Residue choices in a minibinder against a dual OB domain protein

Target, Dual OB-containing domain-containing protein from Gammaproteobacteria (the sequence may be one domain of it): MPLITFIVLAKSIKHKKFCIAGKRFSNGTIGEWIRPVNATDSNSDALTYNDIEYSNNQRPELFHITSFSYLKKTPHEIQCENYSIDTSFYWRKSGVFNKLNINQLLDNPQNLWYNNFSSYNGENDRFPIALVKRPMQSLYFVNVCNLKIRVKRECIDFGNDLKRFRGFFTYNGINYGLIITDPKIYSAYGQQKEDTYDFGDCYITFSTAPHTDEYCYKFITAIIK

Starting design, a minibinder of 93 residues: MTEEELLKKFDEMMDSDNFPDSVLSGDADDVKEKADELKENGSTTLKDGDGEFIAKVKQIFGNKEVEGFLVETDKGEEQVLMVFDNLLFRLKL

Co-folded model of the target and the binder:
Amino acid sequence: MPLITFIVLAKSIKHKKFCIAGKRFSNGTIGEWIRPVNATDSNSDALTYNDIEYSNNQRPELFHITSFSYLKKTPHEIQCENYSIDTSFYWRKSGVFNKLNINQLLDNPQNLWYNNFSSYNGENDRFPIALVKRPMQSLYFVNVCNLKIRVKRECIDFGNDLKRFRGFFTYNGINYGLIITDPKIYSAYGQQKEDTYDFGDCYITFSTAPHTDEYCYKFITAIIK
Amino acid sequence: MTEEELLKKFDEMMDSDNFPDSVLSGDADDVKEKADELKENGSTTLKDGDGEFIAKVKQIFGNKEVEGFLVETDKGEEQVLMVFDNLLFRLKL
Repeated sequence: MPLITFIVLAKSIKHKKFCIAGKRFSNGTIGEWIRPVNATDSNSDALTYNDIEYSNNQRPELFHITSFSYLKKTPHEIQCENYSIDTSFYWRKSGVFNKLNINQLLDNPQNLWYNNFSSYNGENDRFPIALVKRPMQSLYFVNVCNLKIRVKRECIDFGNDLKRFRGFFTYNGINYGLIITDPKIYSAYGQQKEDTYDFGDCYITFSTAPHTDEYCYKFITAIIK
Repeated sequence: MTEEELLKKFDEMMDSDNFPDSVLSGDADDVKEKADELKENGSTTLKDGDGEFIAKVKQIFGNKEVEGFLVETDKGEEQVLMVFDNLLFRLKL
């Protein structure tokens, strides 16, 4: 059965399912982005808790060097990195990537996708799906200076007074204000007052995904210091 | 509230946009340490916006995916803690 080995650079949770991504890792060489998906549910490509299990009831975390069996490459219109997993096999951890070498993982995009489209609470945080030129890379790993984290209730008008976490930063002269989906930020700031907090310099995994409103949204999926 | 009701309430929280506010720890090593202390010592020290507090286990429950702890704090409050995928949650009741 064909295997892919990759370094985990993103792990996010929604509806008790997982979105995982990272860079191919073979014989010490870092390659392209890999986005494992579950193709068995027509409504979702997210991975289940059981899908991502190592045989010892442990699961991937950031910087794990992990392998999965795949059925085929399944590029989505705007996520060219997708591989459908073979759910009949466990994933396998073969090591942990040394964080002293983190700069080897960096991408160097000129822009984080397409800009000049902002939601009410964000800045350059989305773009129309109609603008996408295929194939499009849906993931970047980038060094960011002077990240600020805003904790704010953004959905007051919808009767849902939930705190949202946005990261604000400038990259290559462009300002961004993107939703954070990293659970470590939730625990660090979720109990804090609404405010904007200085976080500082860090490494970020950025991702983008389509939404039913015909936009792709940009996310801060992992923050690493 | 029964164990079944608590597990259902956790699922509802995870299906909503509310779960980020319920995360007490997103650090896998910290979560493992806290969960091990709850199981082995019957108590652990936790932290939220108001500071540190001690949680003492009254009951452990769970299923294949989630490990749950009914606890009483050193301030006399009853809380429900859940561990899922190396995240520690406090369930809002």

Every structure and every outcome described here was computed by a model; none was measured in an experiment.

Round 1. E65D, in a loop of the binder, was about as good a predicted binder as the starting design, so the starting design stayed the working design. Glu65 had formed a salt bridge with the target's Lys16 and packed against the target's Tyr49. Asp65 kept the packing but lost the salt bridge, probably because its side chain is one carbon shorter. Elsewhere, the backbone of the binder's Asp85 gained a hydrogen bond to Tyr49, while the binder's Leu87 no longer packed on the target's Ile13.

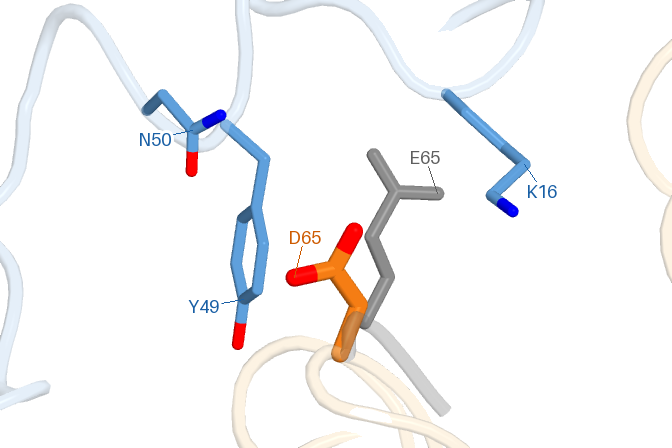
E65D in close-up, with the old side chain in gray, the new one in orange and the target's Lys16, Tyr49 and Asn50 in blue. The close-ups each come from a single predicted structure, whose polar contacts are dashed; some don't hold up in repeat predictions, and the text doesn't count them.

Round 2. D21E, on the binder's second helix, was a better predicted binder than the working design and replaced it. Asp21 had packed on the target's Lys163, and its backbone had made a hydrogen bond to the target's Gln191. Glu21 kept both contacts and added salt bridges with two basic target residues, Arg153 and Lys163. The negative charge was there before and after; the likely gain is reach, since glutamate carries its charge on a longer side chain.

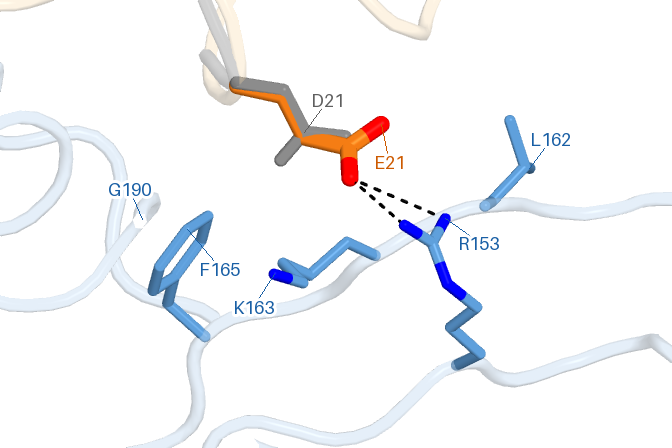
D21E in close-up, with the target's Arg153, Leu162, Lys163, Phe165 and Gly190.

Round 3. G26A, in the loop that follows the second helix, gave a better predicted binder, and it was carried forward on top of D21E. Gly26 has no side chain, and its one listed contact was a backbone hydrogen bond to the target's Ser187. In the new model that bond was gone, and Ala26 packed on the target's Pro183 and Lys184 instead. The binder's Pro20 also packed on the target's Phe165. A plausible reading is that the small methyl group covered some target surface that glycine had left bare.

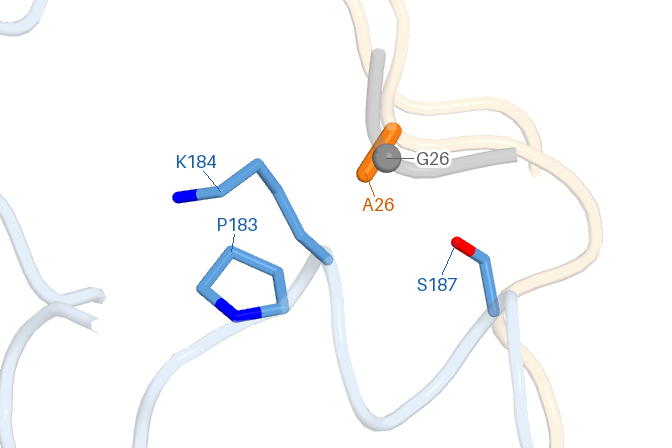
G26A in close-up, with the target's Pro183, Lys184 and Ser187.

Round 4. D50N, in a binder loop, left the prediction about where it was, and the working design did not change. Neither Asp50 nor Asn50 held a steady contact with the target, so removing a negative charge here had little to act on. The salt bridge between the binder's Glu21 and the target's Lys163 was missing from the new model, although its packing and its other salt bridge were not listed as lost. The prediction did not shift noticeably with that change.

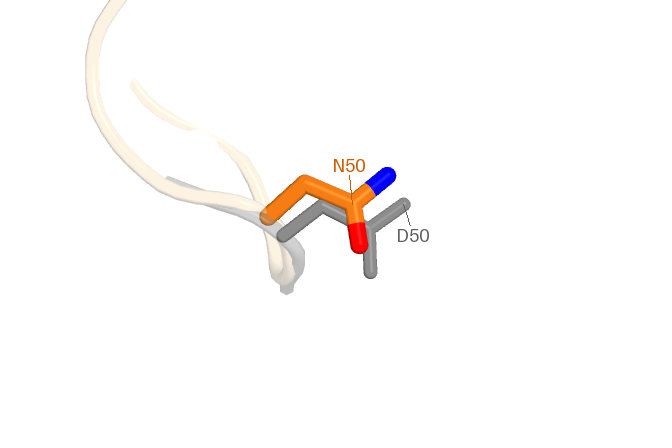
D50N in close-up; no target residue is close enough to be drawn.

Round 5. D17M, in the loop between the first two helices, was neither a better nor a poorer predicted binder, and the working design was kept. Asp17 had packed on the target's Leu162, and Met17 did the same. Methionine is longer and greasier, which might seem the more natural partner for a leucine, but it picked up no additional contact. The likeliest explanation is that this position adds little with either side chain.

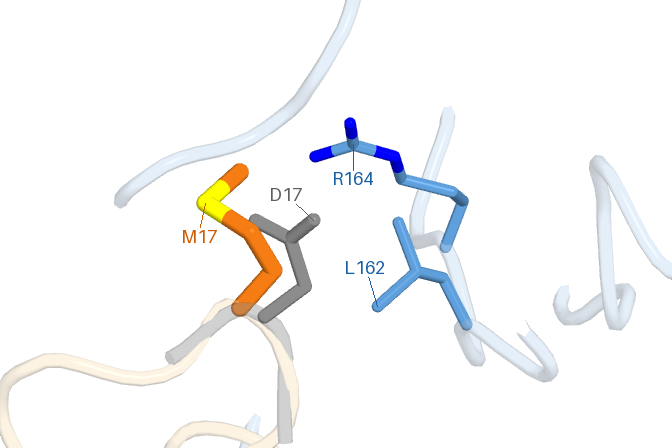
D17M in close-up, with the target's Leu162 and Arg164.

Round 6. M14Q, on the first helix, was a poorer predicted binder than the working design and was dropped. Met14 had packed on the target's Lys16, and Gln14 still did, so the list of contacts does not account for the decline. The two side chains are similar in length but differ in polarity. Perhaps the nonpolar methionine lies more favorably along the carbon chain of the lysine than a polar amide can.

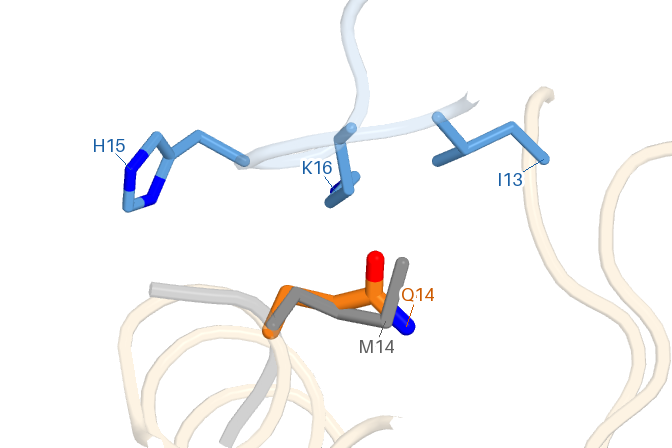
M14Q in close-up, with the target's Ile13, His15 and Lys16.

Round 7. A26I returned to the loop position changed in round 3, and it made a poorer predicted binder, so Ala26 stayed. The alanine had packed on the target's Pro183 and Lys184. Isoleucine lost both and was left with only a marginal contact to Ser187, while the binder's Leu87 also stopped packing on the target's Ile13. More greasy surface did not mean more contact here; the bulkier side chain probably did not fit in the space that alanine occupied.

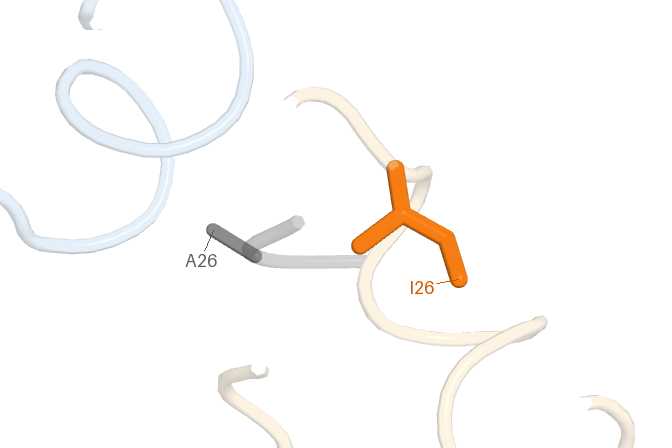
A26I in close-up, with the old binder laid onto the new pose; no target residue is close enough to be drawn.

Round 8. D15H, on the first helix, came out level with the working design, which was retained. Asp15 had made a hydrogen bond to the target's His15. The new histidine packed on that same target residue and on its neighbor Lys16, so one kind of contact was exchanged for another. The salt bridge between the binder's Glu21 and the target's Lys163 was also absent. The modelled gains and losses appear to have roughly balanced.

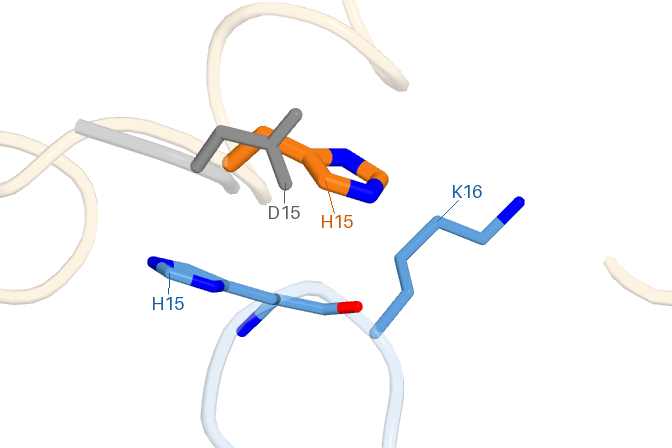
D15H in close-up, with the target's His15 and Lys16.

Round 9. D17Q tried a second replacement at the loop position from round 5, and again the result was a predicted binder of about the same quality; Asp17 was kept. Gln17 packed on the target's Leu162, just as aspartate and methionine had. A charged, a greasy and a neutral polar side chain have now given the same contact and much the same prediction, which suggests that the character of this side chain matters little.

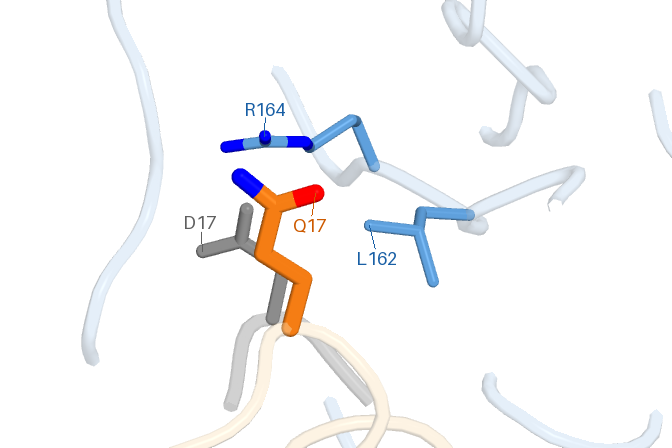
D17Q in close-up, with the target's Leu162 and Arg164.

Round 10. A26Y, a third substitution at this loop position, was a poorer predicted binder, and the working design kept its alanine. Tyr26 packed on the target's Pro183 and Lys184, the same two residues that Ala26 had touched. The contacts therefore do not explain the drop by themselves. Size is the property that tyrosine shares with the isoleucine of round 7, so crowding is a reasonable suspicion.

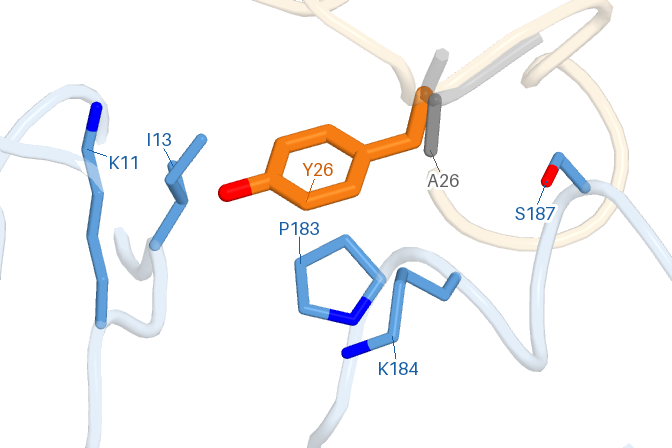
A26Y in close-up, with the target's Lys11, Ile13, Pro183, Lys184 and Ser187.

Round 11. R90P, on the binder's fifth strand, was a poorer predicted binder than the working design and was not carried forward. Arg90 had made a hydrogen bond to the target's Gln191. Pro90 had no steady contact with the target, and the salt bridge between the binder's Glu21 and the target's Lys163 was lost as well. Proline has neither arginine's charge nor its hydrogen-bonding groups, which probably explains the missing bond. It can also disturb a strand, so the decline need not come from that bond alone.

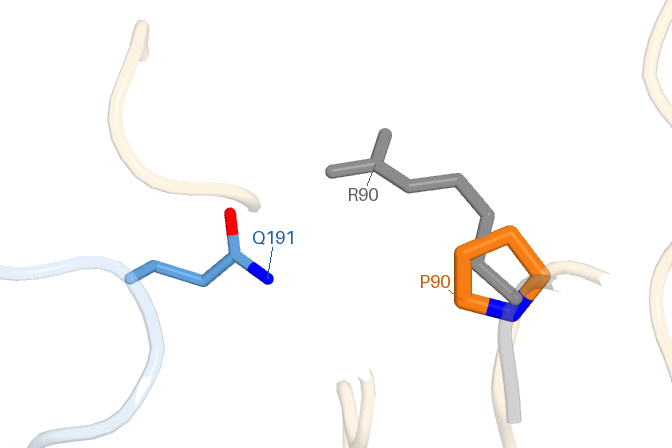
R90P in close-up, with the target's Gln191.

Round 12. D48P, in a binder loop, made no clear difference to predicted binding, and Asp48 stayed in the working design. Both the aspartate and the proline packed on the target's Gln191. The charge was evidently not needed for that contact in the model. Proline's stiffness also seems to have been tolerated, perhaps because this residue lies in a loop and not in a helix or strand.

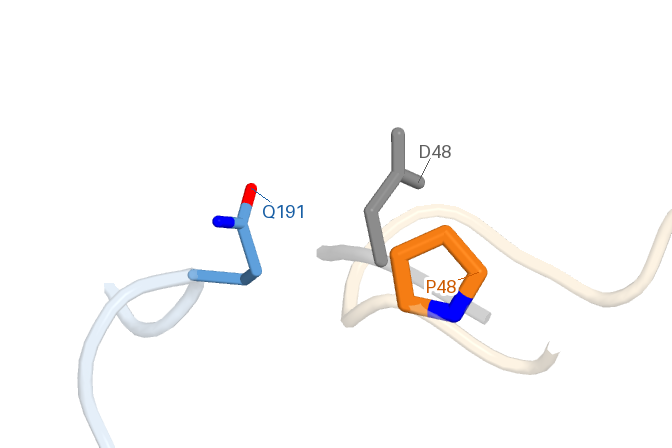
D48P in close-up, with the target's Gln191.

Round 13. D15S, a second mutation at this first-helix position, was about equal to the working design as a predicted binder, so Asp15 remained. Ser15 kept a hydrogen bond to the target's His15 and also packed on it. Two contacts elsewhere were lost: the binder's Glu21 with Lys163, and the binder's Leu87 with Ile13. Aspartate, histidine and serine all stayed in touch with His15, which may be why the prediction hardly moved.

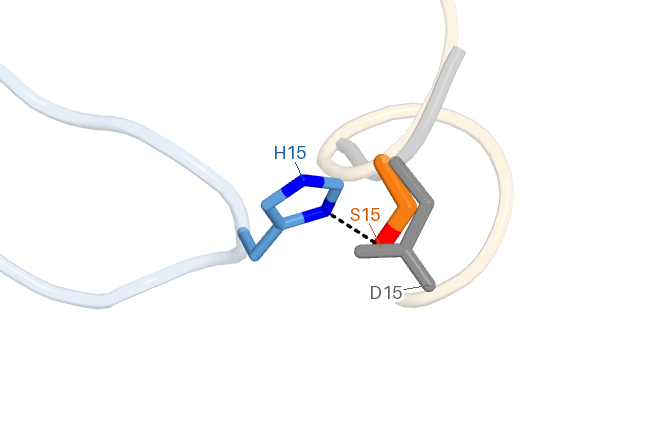
D15S in close-up, with the target's His15.

Round 14. F19W, on the second helix, was a better predicted binder and became the new working design, joining D21E and G26A. Phe19 had packed on the target's Tyr186. Trp19 kept that partner and reached the target's Ile13 too. Leu87 of the binder gave up its own packing on Ile13, and the salt bridge from Glu21 to Lys163 was absent, yet the prediction still improved. The larger aromatic surface of tryptophan is the likely reason.

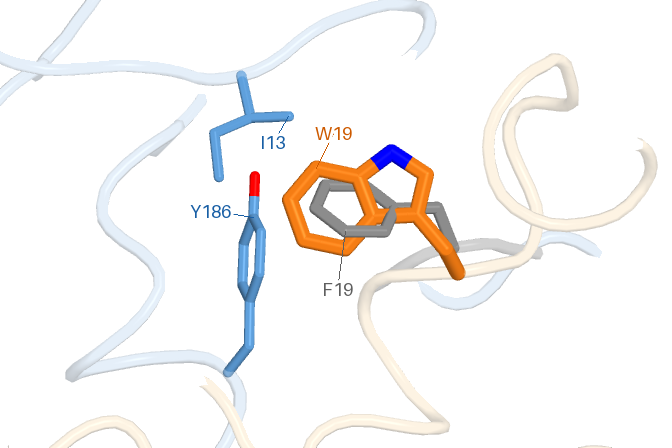
F19W in close-up, with the target's Ile13 and Tyr186.

Round 15. W19K, at the position just changed, was a far poorer predicted binder, and Trp19 was kept. The tryptophan's packing on the target's Ile13 and Tyr186 disappeared, and Lys19 packed on the target's Leu162 instead. The binder's Phe84 moved into contact with Ile13, but this did not rescue the prediction. A flexible, positively charged chain is probably a poor substitute for a broad aromatic ring between a tyrosine and an isoleucine.

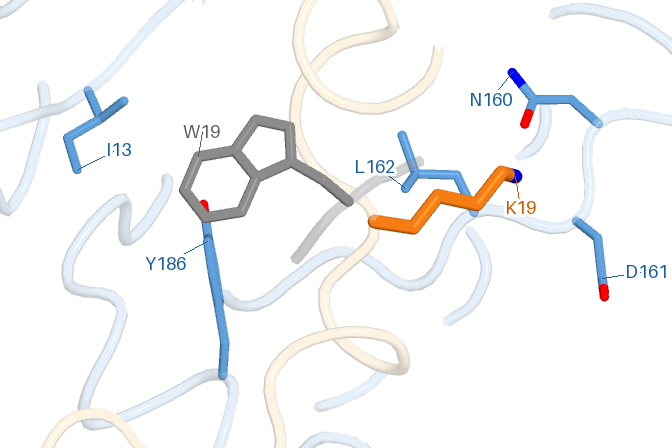
W19K in close-up, with the target's Ile13, Asn160, Asp161, Leu162 and Tyr186.

Round 16. D11P, on the first helix, was also a far poorer predicted binder, and the working design stood. Asp11 had formed a salt bridge with the target's Lys16; Pro11 made only slight contact with that lysine. The binder's Phe10 newly packed on Lys16, while the backbone hydrogen bond from the binder's Asp15 to the target's His15 was lost. Proline removes the negative charge and can also disrupt a helix. This single mutation cannot show which effect mattered more.

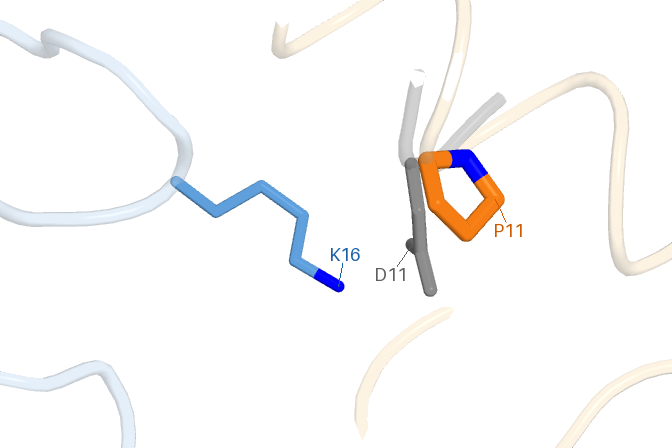
D11P in close-up, with the target's Lys16.

Round 17. E65A, at the loop position from round 1, was on a par with the working design as a predicted binder, and Glu65 was retained. Ala65 could not form the salt bridge with the target's Lys16, having no charge, but it still packed on the target's Tyr49. Aspartate had behaved the same way: bridge lost, packing kept, prediction about level. The salt bridge at this position therefore seems to contribute little to the prediction.

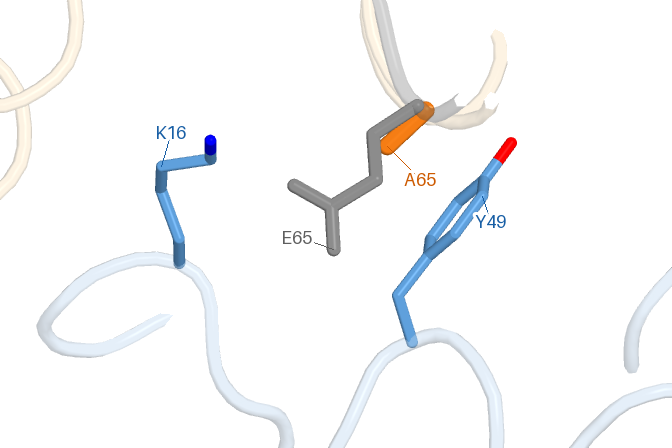
E65A in close-up, with the target's Lys16 and Tyr49.

Round 18. V23L, in the loop after the second helix, was a poorer predicted binder than the working design, so Val23 stayed. Leu23 still packed on the target's Tyr186 and Ser187, and its backbone gained a hydrogen bond to Gln191. However, the binder's Ala26 lost its packing on the target's Pro183 and Lys184. The larger leucine may have shifted the loop enough to cost the contacts made by Ala26.

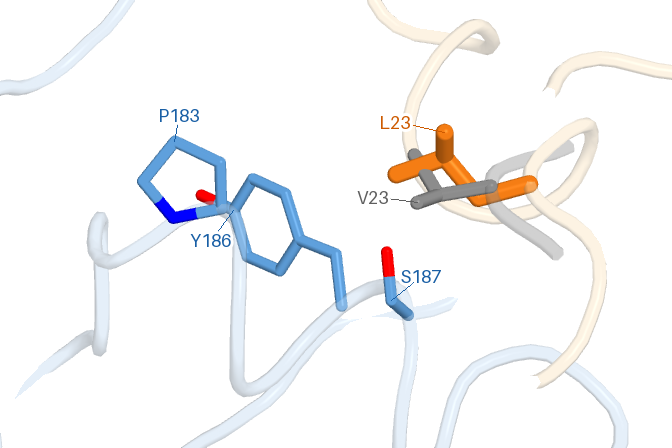
V23L in close-up, with the target's Pro183, Tyr186 and Ser187.

The best design overall was the one reached in round 14, which carries F19W + D21E + G26A. It was a far better predicted binder than the starting design.

Final design: MTEEELLKKFDEMMDSDNWPESVLSADADDVKEKADELKENGSTTLKDGDGEFIAKVKQIFGNKEVEGFLVETDKGEEQVLMVFDNLLFRLKL

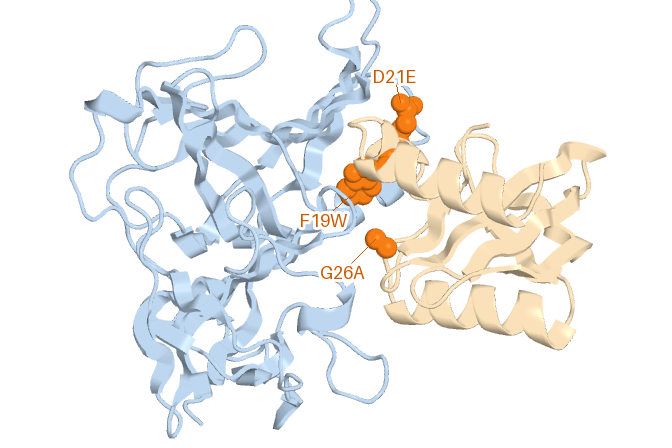
The whole final complex, with the target in pale blue, the binder in pale orange and the side chains that differ from the starting design as orange spheres.

Taken together, the predictions favor a binder that sets a broad aromatic side chain at position 19, against the target's Tyr186 and Ile13. Tryptophan did better there than phenylalanine, and lysine did far worse. Position 21 favors a long acidic side chain, which can meet the basic Arg153 and Lys163; the bridge to Lys163 came and went between models, so the one to Arg153 looks the steadier. Position 26 wants something small beside Pro183 and Lys184: alanine beat glycine, while isoleucine and tyrosine were both too much. Valine is likewise favored over leucine at position 23.

On the first helix, the predictions favor keeping Asp11 opposite the target's Lys16, and a nonpolar methionine over glutamine at position 14. Arg90 is preferred to proline. Proline is best avoided at positions 11 and 90, though no other residue was tried at either, so the value of the original side chains is less certain than the harm done by proline. Positions 15, 17, 48, 50 and 65 tolerated every mutation tried, and are the natural places to make changes for other reasons. Phe84, Asp85 and Asn86 also touch the target in the final model, but they were never varied, so their importance remains an open question.